A nanobody against a Clostridium phage tail assembly chaperone

The binder covers a surface where strands near the target's N-terminus lie beside a helical patch, with acidic loops at the edges. The target is TAC, a phage tail assembly chaperone from Clostridium, and the binder is a nanobody. All structures and binding effects here are inferred by computation, not observed.

Target sequence: MNIGKVQEYKIEIGEEILTFRFDFEALCKFEDKYDNSLEIVNEYLQQKKQYSNLIKILSCCCVEKDLTEEELKKAISLDFPTIKLLDVIGYQMLVGSLDLDKKDENKKETKSKKN

Starting nanobody: DVQLVESGGGLVQAGGSLRVSCAASGRTSSLKAMGWFRQAPGKEREFVAAISLRHGTPYYADSVKGRFTISRDSAKNTVYLQMNSLKPEDTAVYYCAAYEFYVWNEGNAYYANEYWGQGTQVTVSS

Computed backbone of the complex, before any changes:
Amino acid sequence: MNIGKVQEYKIEIGEEILTFRFDFEALCKFEDKYDNSLEIVNEYLQQKKQYSNLIKILSCCCVEKDLTEEELKKAISLDFPTIKLLDVIGYQMLVGSLDLDKKDENKKETKSKKN
Amino acid sequence: DVQLVESGGGLVQAGGSLRVSCAASGRTSSLKAMGWFRQAPGKEREFVAAISLRHGTPYYADSVKGRFTISRDSAKNTVYLQMNSLKPEDTAVYYCAAYEFYVWNEGNAYYANEYWGQGTQVTVSS
């Protein structure tokens, strides 16, 4: 079991470059902040309320400061391509830290292009 | 709308250097980052480097770290890619890209709402 390898994502939110990762501290903040934290993760993975649940998860993953759901919603563009990218990143961040599905992890890498 | 114009491509011998540049014009106020991708014949387009327009923070693919340097001229919405110690494997069409949103993770760049230039050929002879 490899608990020490956590992926970091640098995202420009508003006027700041912020670091997001789902490590043990983020998990503890998530459990403390949301009584139904397990339900939120399960719903997100099942694509139920996935955008509101994504925002809840991301709000606990910022290294530099505590973010509220409202701050994130206000800072993120409401265009579908941006939200879809954040959903892919949120899923990758969550699955990598929790090791939820090893058999199907041949998902394509999104690092290169939209053409 | 945003237009990207590349310049500075050409033919160079292995071990040599070349600088390419990209100027953004039009409705550039929403752009957050600019960068470079490259595509060799028969291969998929791959990330090379990017830079935050507000902060100047650079990001590089592992294959070019230490040889390529990306920089910006914030006054002109222009980015440059200085390519040193060029290898034949660097031969490709280099495309400028600009993004309204991006995410960086360990040598990978993810982006949305992107714009592309027409590309400039870089050829490295052995």
């Amino acid at each position: 079991m490899n608990i020490g390898k956590v992926q970091e994502y640098k995202i420009e939110i508003g006027e700041e470059i912020l670091t997001f990762r789902f490590d043990f501290e983020a998990l503890c903040k998530f459990e403390d902040k949301y009584d139904n934290s397990l339900e939120i993760v399960n719903e997100y993975l099942q694509q139920k309320k996935q955008y509101s649940n994504l925002i809840k998860i991301l709000s606990c993953c910022c290294v530099e400061k505590d973010l509220t759901e409202e701050e994130l919603k206000k800072a993120i563009s409401l265009d579908f391509p941006t939200i879809k990218l954040l959903d892919v990143i949120g899923y990758q961040m969550l699955v990598g830290s929790l090791d939820l599905d090893k058999k199907d992890e041949n998902k394509k890498e999104t690092k290169s292009k939209k053409n | 709308d945003v237009q990207l114009v590349e310049s500075g491509g050409g033919l160079v011998q292995a071990g040599g250097s070349l600088r390419v540049s990209c100027a953004a014009s039009g409705r550039t106020s929403s752009l957050k980052a600019m960068g470079w991708f490259r595509q060799a014949p028969g291969k998929e387009r791959e990330f090379v480097a990017a830079i935050s327009l507000r902060h100047g923070t650079p990001y590089y693919a592992d294959s070019v770290k230490g040889r390529f340097t990306i920089s910006r001229d914030s006054a002109k919405n222009t980015v440059y890619l200085q390519m040193n110690s060029l290898k034949p494997e660097d031969t490709a069409v280099y495309y400028c890209a600009a993004y309204e949103f991006y995410v960086w993770n360990e040598g990978n760049a993810y982006y949305a709402n992107e714009y592309w230039g027409q590309g400039t050929q870089v050829t490295v002879s052995s």

Numbering runs sequentially along each chain and follows no antibody scheme. Each step changes the nanobody and compares the result with the parent, the best design so far.

Problem: Step 1 makes A112->V in CDR3, where alanine rests against target P81. How does the variant stack up against the parent?

Solution: Far behind in predicted binding. No reliable bound arrangement emerges, perhaps because a branched side chain is too bulky beside the proline.

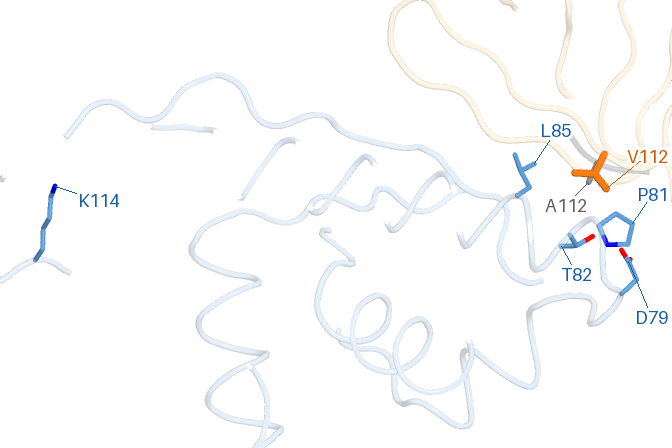
A112->V near target P81, T82 and L85, with the old side chain gray, the new one orange and target residues blue. The close-ups each come from a single predicted structure, whose polar contacts are dashed; the text counts only contacts that most of the models share.

Problem: Step 2 makes F101->Y and Y111->L in CDR3. F101 nestles among target I11, T82, L85 and L86, while Y111 hydrogen-bonds to the backbone of target K113 and K114. Is binding better, worse or the same?

Solution: Worse, by prediction. Y101 keeps T82 and L85 but loses I11 and L86, and L111 only grazes L85. Binder K32 and N113 also lose hydrogen bonds, though Y110 gains one to target Q92. A hydroxyl may suit the greasy pocket poorly, but either change could be responsible.

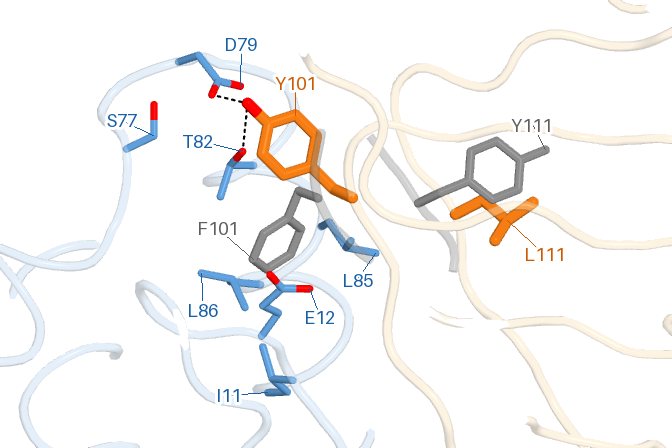
F101->Y and Y111->L near target I11, T82, L85 and L86.

Problem: Step 3 makes K32->A in CDR1 and N105->F in CDR3. K32 lies against target E12 and hydrogen-bonds to the G14 backbone. N105 hydrogen-bonds to target Q7 and the E8 backbone and touches Y9. Does the variant hold on as well?

Solution: No, it is predicted to hold on far less well, with no dependable placement. Neither new side chain can make the old hydrogen bonds, so both are suspects.

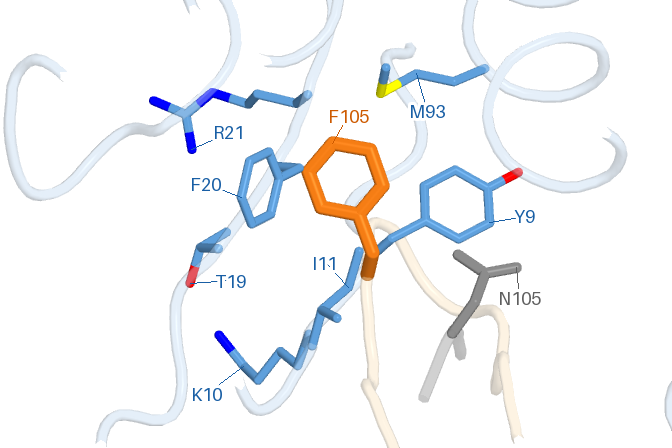
N105->F, with the variant laid onto the parent's pose, near target Y9, K10 and I11.

Problem: Step 4 makes F101->V, at the pocket around target I11 and L86, and Y111->H, at the contact with target K113 and K114. Does this reduce binding?

Solution: Yes, predicted binding falls sharply, and the complex is uncertain. Valine may be too small for the pocket, although the histidine could contribute.

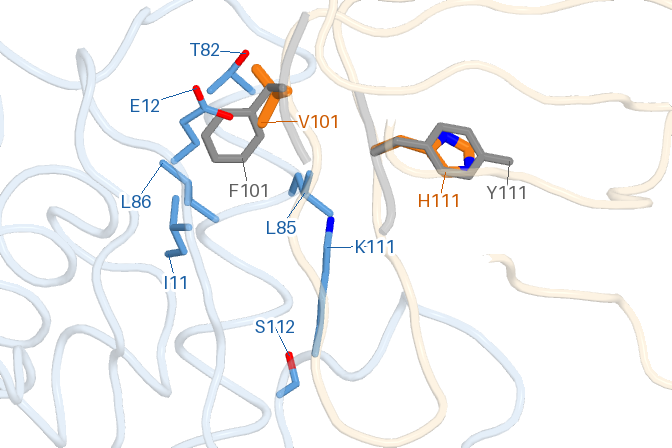
F101->V and Y111->H near target I11, T82, L85 and L86.

Problem: Step 5 makes K32->N alone, replacing the lysine beside target E12 and G14. How does it compare with the parent?

Solution: Far behind, as computed, with no convincing binding mode. Asparagine is polar but short and neutral, which suggests that lysine's reach or charge matters by this acidic loop.

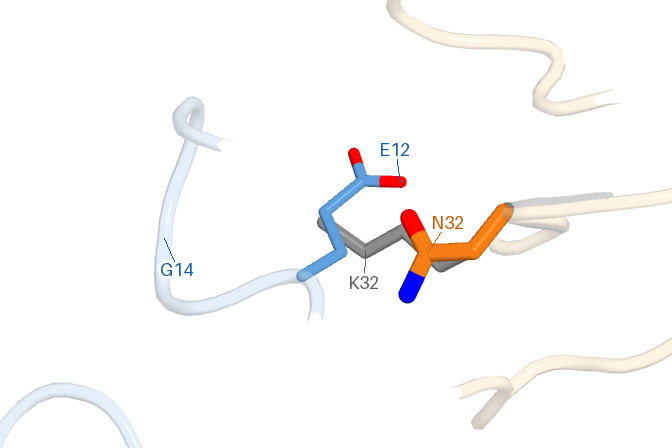
K32->N, with the variant laid onto the parent's pose, near target E12 and G14.

Problem: Step 6 makes W104->Y and N105->F in CDR3. W104 pairs backbone to backbone with target K10, and N105 bonds to target Q7 and E8. Is the variant better, worse or the same?

Solution: Much worse in the prediction, which cannot place it reliably. N105->F recurs from step 3 and is a plausible cause, though it is never tested alone.

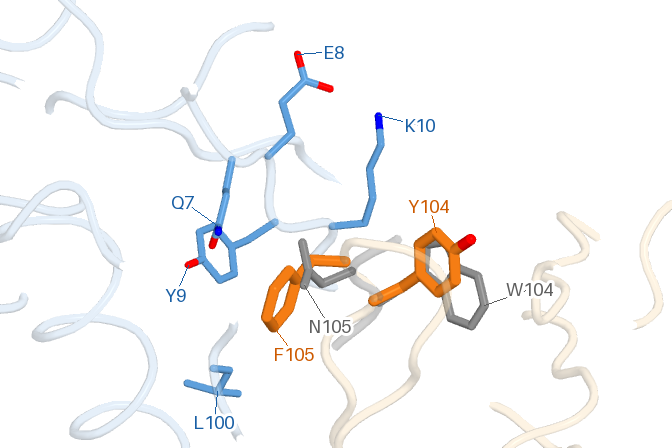
W104->Y and N105->F near target Q7, E8, Y9 and K10.

Problem: Step 7 makes H55->A in CDR2 and Y110->S in CDR3. H55 hydrogen-bonds to the target's E15 backbone and touches I17, while Y110 covers target L85 and I89. Does the variant hold on as well?

Solution: No, its modelled hold is weaker. A55 loses the hydrogen bond and merely brushes I17, S110 keeps only L85, and binder K32 loses its bond to G14. Both smaller residues probably leave hydrophobic surface uncovered.

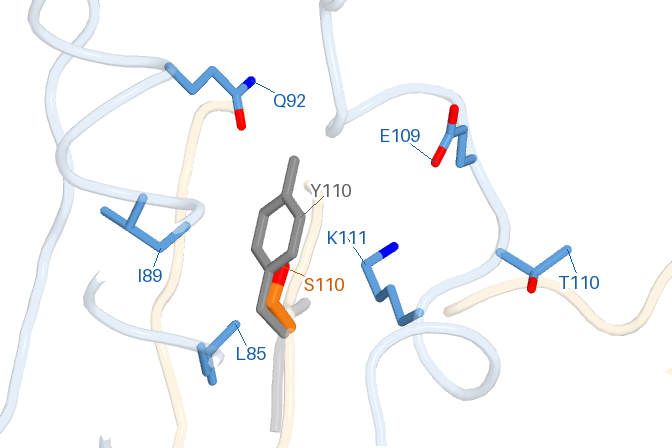
Y110->S near target L85, I89 and Q92.

Problem: Step 8 makes Y102->W and E106->D in CDR3. Y102 touches and hydrogen-bonds to target E12, while E106 grazes target Q7. Does this reduce binding?

Solution: No, it increases predicted binding, and both changes enter the parent. W102 only skims target K10, I11 and E12, and D106 has no lasting contact. These contacts do not explain the gain, and neither change can claim it alone.

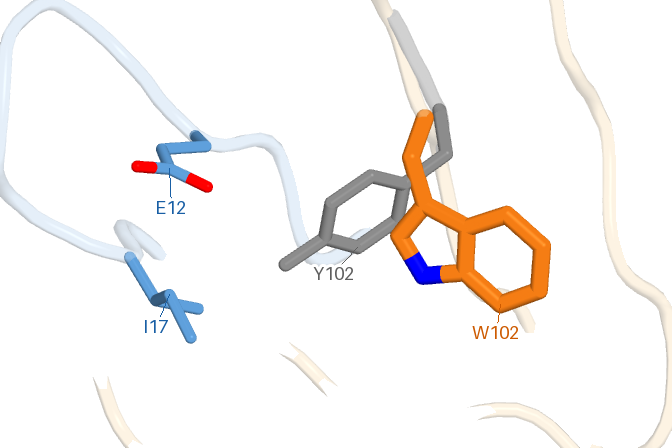
Y102->W near target E12 and I17.

Problem: Step 9 makes Y99->A in CDR3, at a residue with no consistent target contact. How does it stack up against the parent?

Solution: Ahead in predicted binding, so it becomes the parent. Alanine makes no consistent contact either. The effect may be indirect, perhaps through the way CDR3 settles.

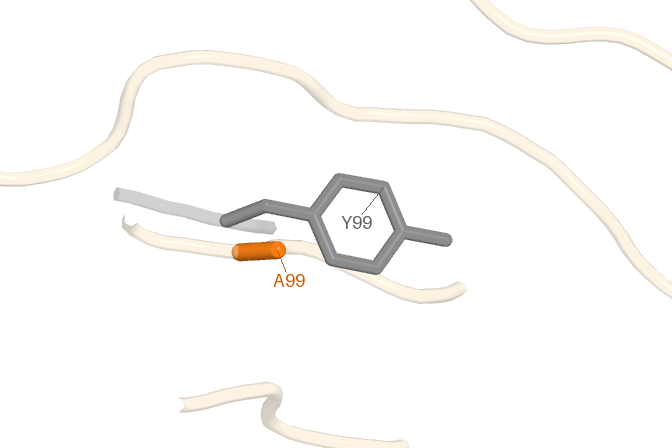
Y99->A, with no target residue close enough to be drawn.

Problem: Step 10 makes S52->H and Y59->S in CDR2. S52 lightly touches target E12 and I17, and Y59 lightly touches target K10 and I17. Is binding better, worse or the same?

Solution: Far worse, as modelled. H52 lies against E12 and I17 and hydrogen-bonds to E12, but S59 falls out of contact and binder N105 loses its bond to E8. Crowding at 52 or losing the ring at 59 may outweigh the new bond.

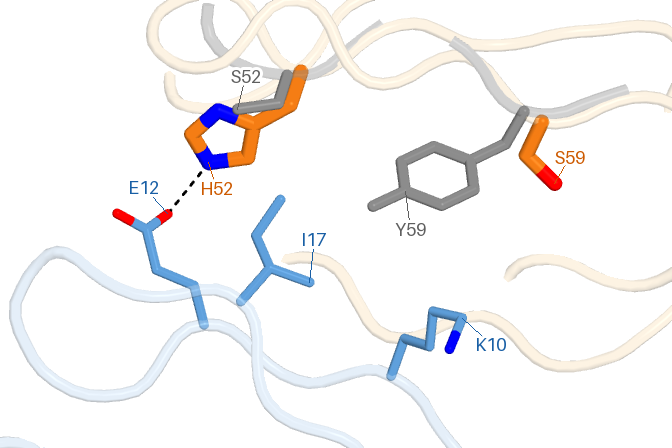
S52->H and Y59->S near target K10, E12 and I17.

Problem: Step 11 makes K32->H, beside target E12, and Y59->M, at the light contact with target K10 and I17. Does the variant hold on as well?

Solution: No, the predicted hold is much weaker. H32 touches E12 and hydrogen-bonds to it, while M59 loses contact. Histidine is mostly neutral, so lost charge would fit all the replacements of K32, though Y59->M may share the blame.

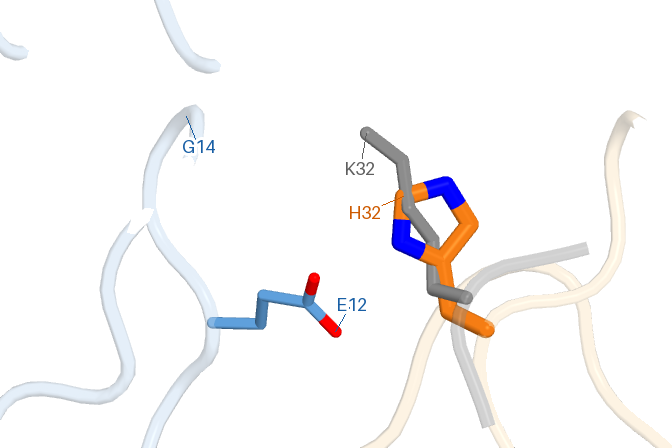
K32->H near target E12 and G14.

Problem: Step 12 makes R54->G in CDR2 and Y111->S. R54 lies against target E15, and in this parent Y111 only brushes target L85. Does this reduce binding?

Solution: Yes, by prediction. G54 loses contact, while S111 still brushes L85. Removing a positive charge beside E15 is a likely cost, although it is not isolated.

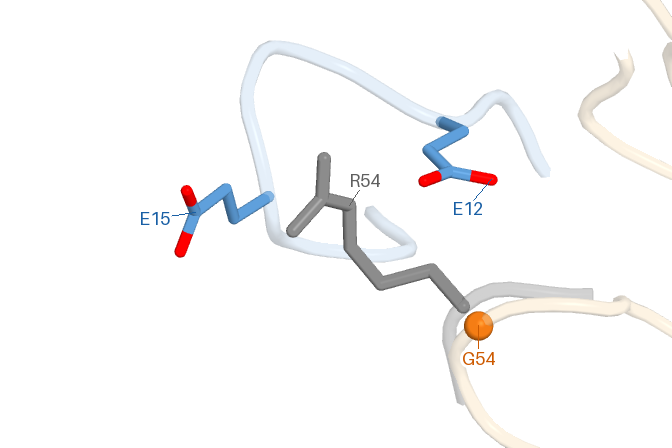
R54->G near target E12 and E15.

Problem: Step 13 makes D106->Q and Y110->G. D106 now grazes target Q7 and E8, and Y110 covers target L85 and I89. How does the variant stack up?

Solution: Behind the parent in computed binding. Q106 grazes Q7, and binder A112 gains contact with target T82, but G110 loses I89 and scarcely meets L85. As in step 7, uncovering the helix may be costly.

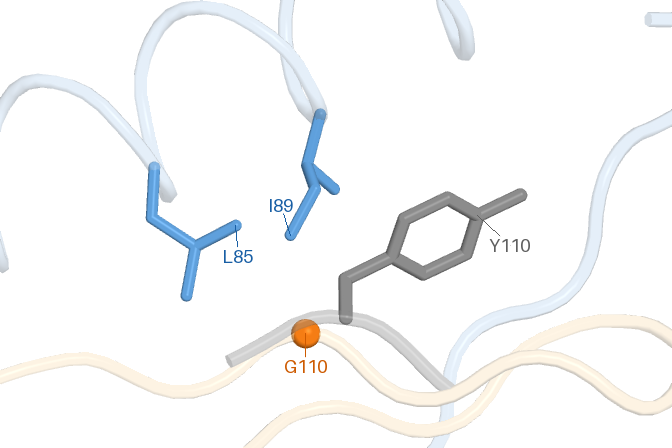
Y110->G near target L85 and I89.

Problem: Step 14 makes Y111->F, removing the hydroxyl from a ring that brushes target L85. Is binding better, worse or the same?

Solution: About the same in the prediction, so the parent stays. F111 keeps the faint contact, and the hydroxyl appears dispensable.

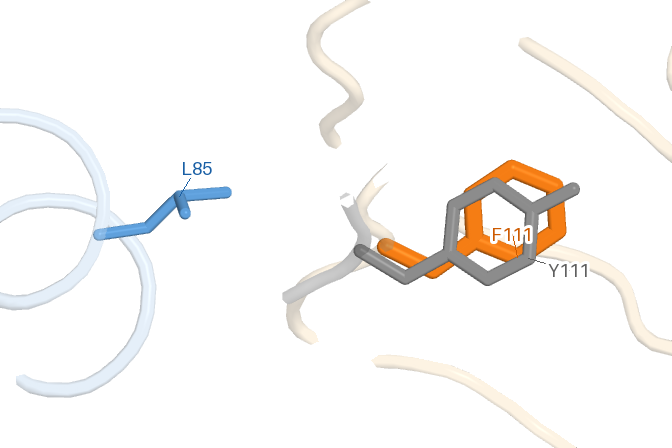
Y111->F near target L85.

Problem: Step 15 makes F101->Y, in the pocket of target I11, T82, L85 and L86, and N105->A, at the hydrogen bonds to target Q7 and E8. Does the variant hold on as well?

Solution: No, it is expected to hold on less well. Y101 keeps T82 and hydrogen-bonds to target S77 but leaves I11, L85 and L86. A105 retains only Y9, while binder D106 settles against Q7. The hydroxyl may draw the ring out of the pocket, and the lost bonds at 105 may add to the cost.

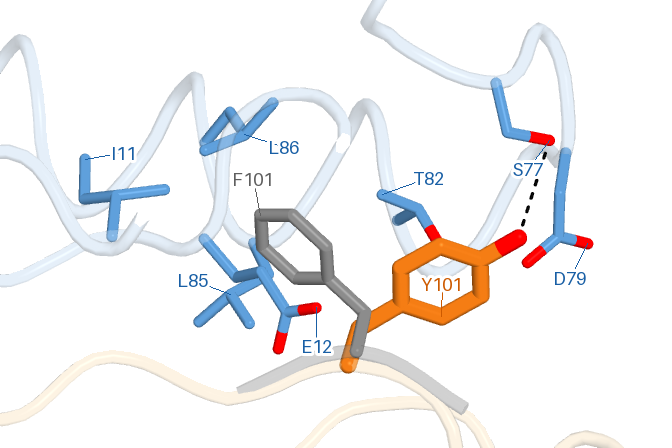
F101->Y near target I11, S77, T82, L85 and L86.

Problem: Step 16 makes W104->Y and Y111->F. W104 touches target K10 and pairs with its backbone, and Y111 brushes target L85. Does this reduce binding?

Solution: No, predicted binding rises, and both changes are kept. The contacts are unchanged and do not explain why. Since Y111->F alone makes little difference, the gain probably comes from W104->Y or the combination.

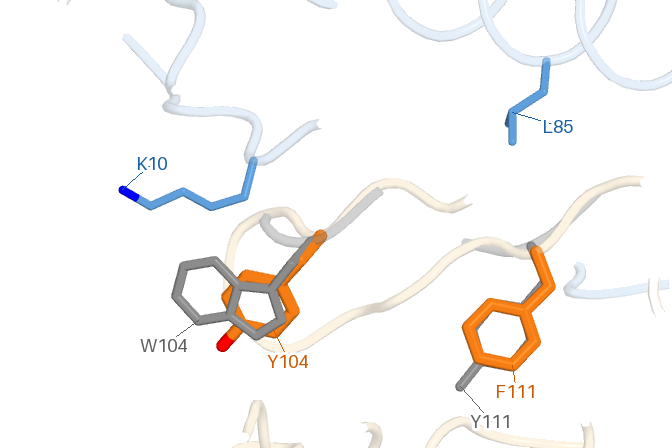
W104->Y and Y111->F near target K10 and L85.

This last variant is the best overall, carrying Y99->A, Y102->W, W104->Y, E106->D and Y111->F. Its predicted binding is far better than the starting design's, and its interface is modelled with confidence. Here W102 lies against target K10, E12 and I17 and hydrogen-bonds to E12.

Final nanobody: DVQLVESGGGLVQAGGSLRVSCAASGRTSSLKAMGWFRQAPGKEREFVAAISLRHGTPYYADSVKGRFTISRDSAKNTVYLQMNSLKPEDTAVYYCAAAEFWVYNDGNAYFANEYWGQGTQVTVSS

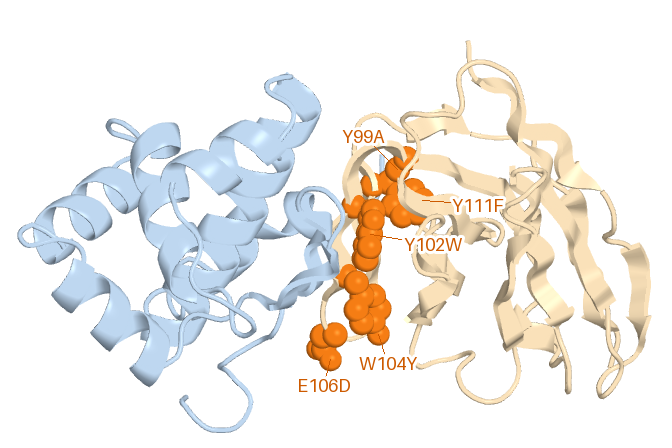
The final complex, with the target pale blue, the binder pale orange and the side chains that differ from the start as orange spheres.

On the target's hydrophobic side, the predictions favor binder F101 in the I11, T82, L85 and L86 pocket, V103 and Y110 over L85 and I89, and a small A112 beside P81. Along the target's strand, they favor Y104 paired with the K10 backbone, W102 across K10, E12 and I17, and polar N105 bonding to Q7 and E8. The acidic loops appear to suit binder K32 and R54 near E12 and E15, H55 at the E15 backbone, and N113 bonding to D79 and neighboring T82. Away from the contacts, they prefer alanine to tyrosine at binder 99.

The clearest things to avoid are losing the lysine at binder 32 and adding bulk at 112. On the evidence of paired changes only, the predictions also disfavor a hydroxyl or smaller side chain at 101, a nonpolar residue at 105, a larger one at 52, and trimming 54, 55, 59 or 110.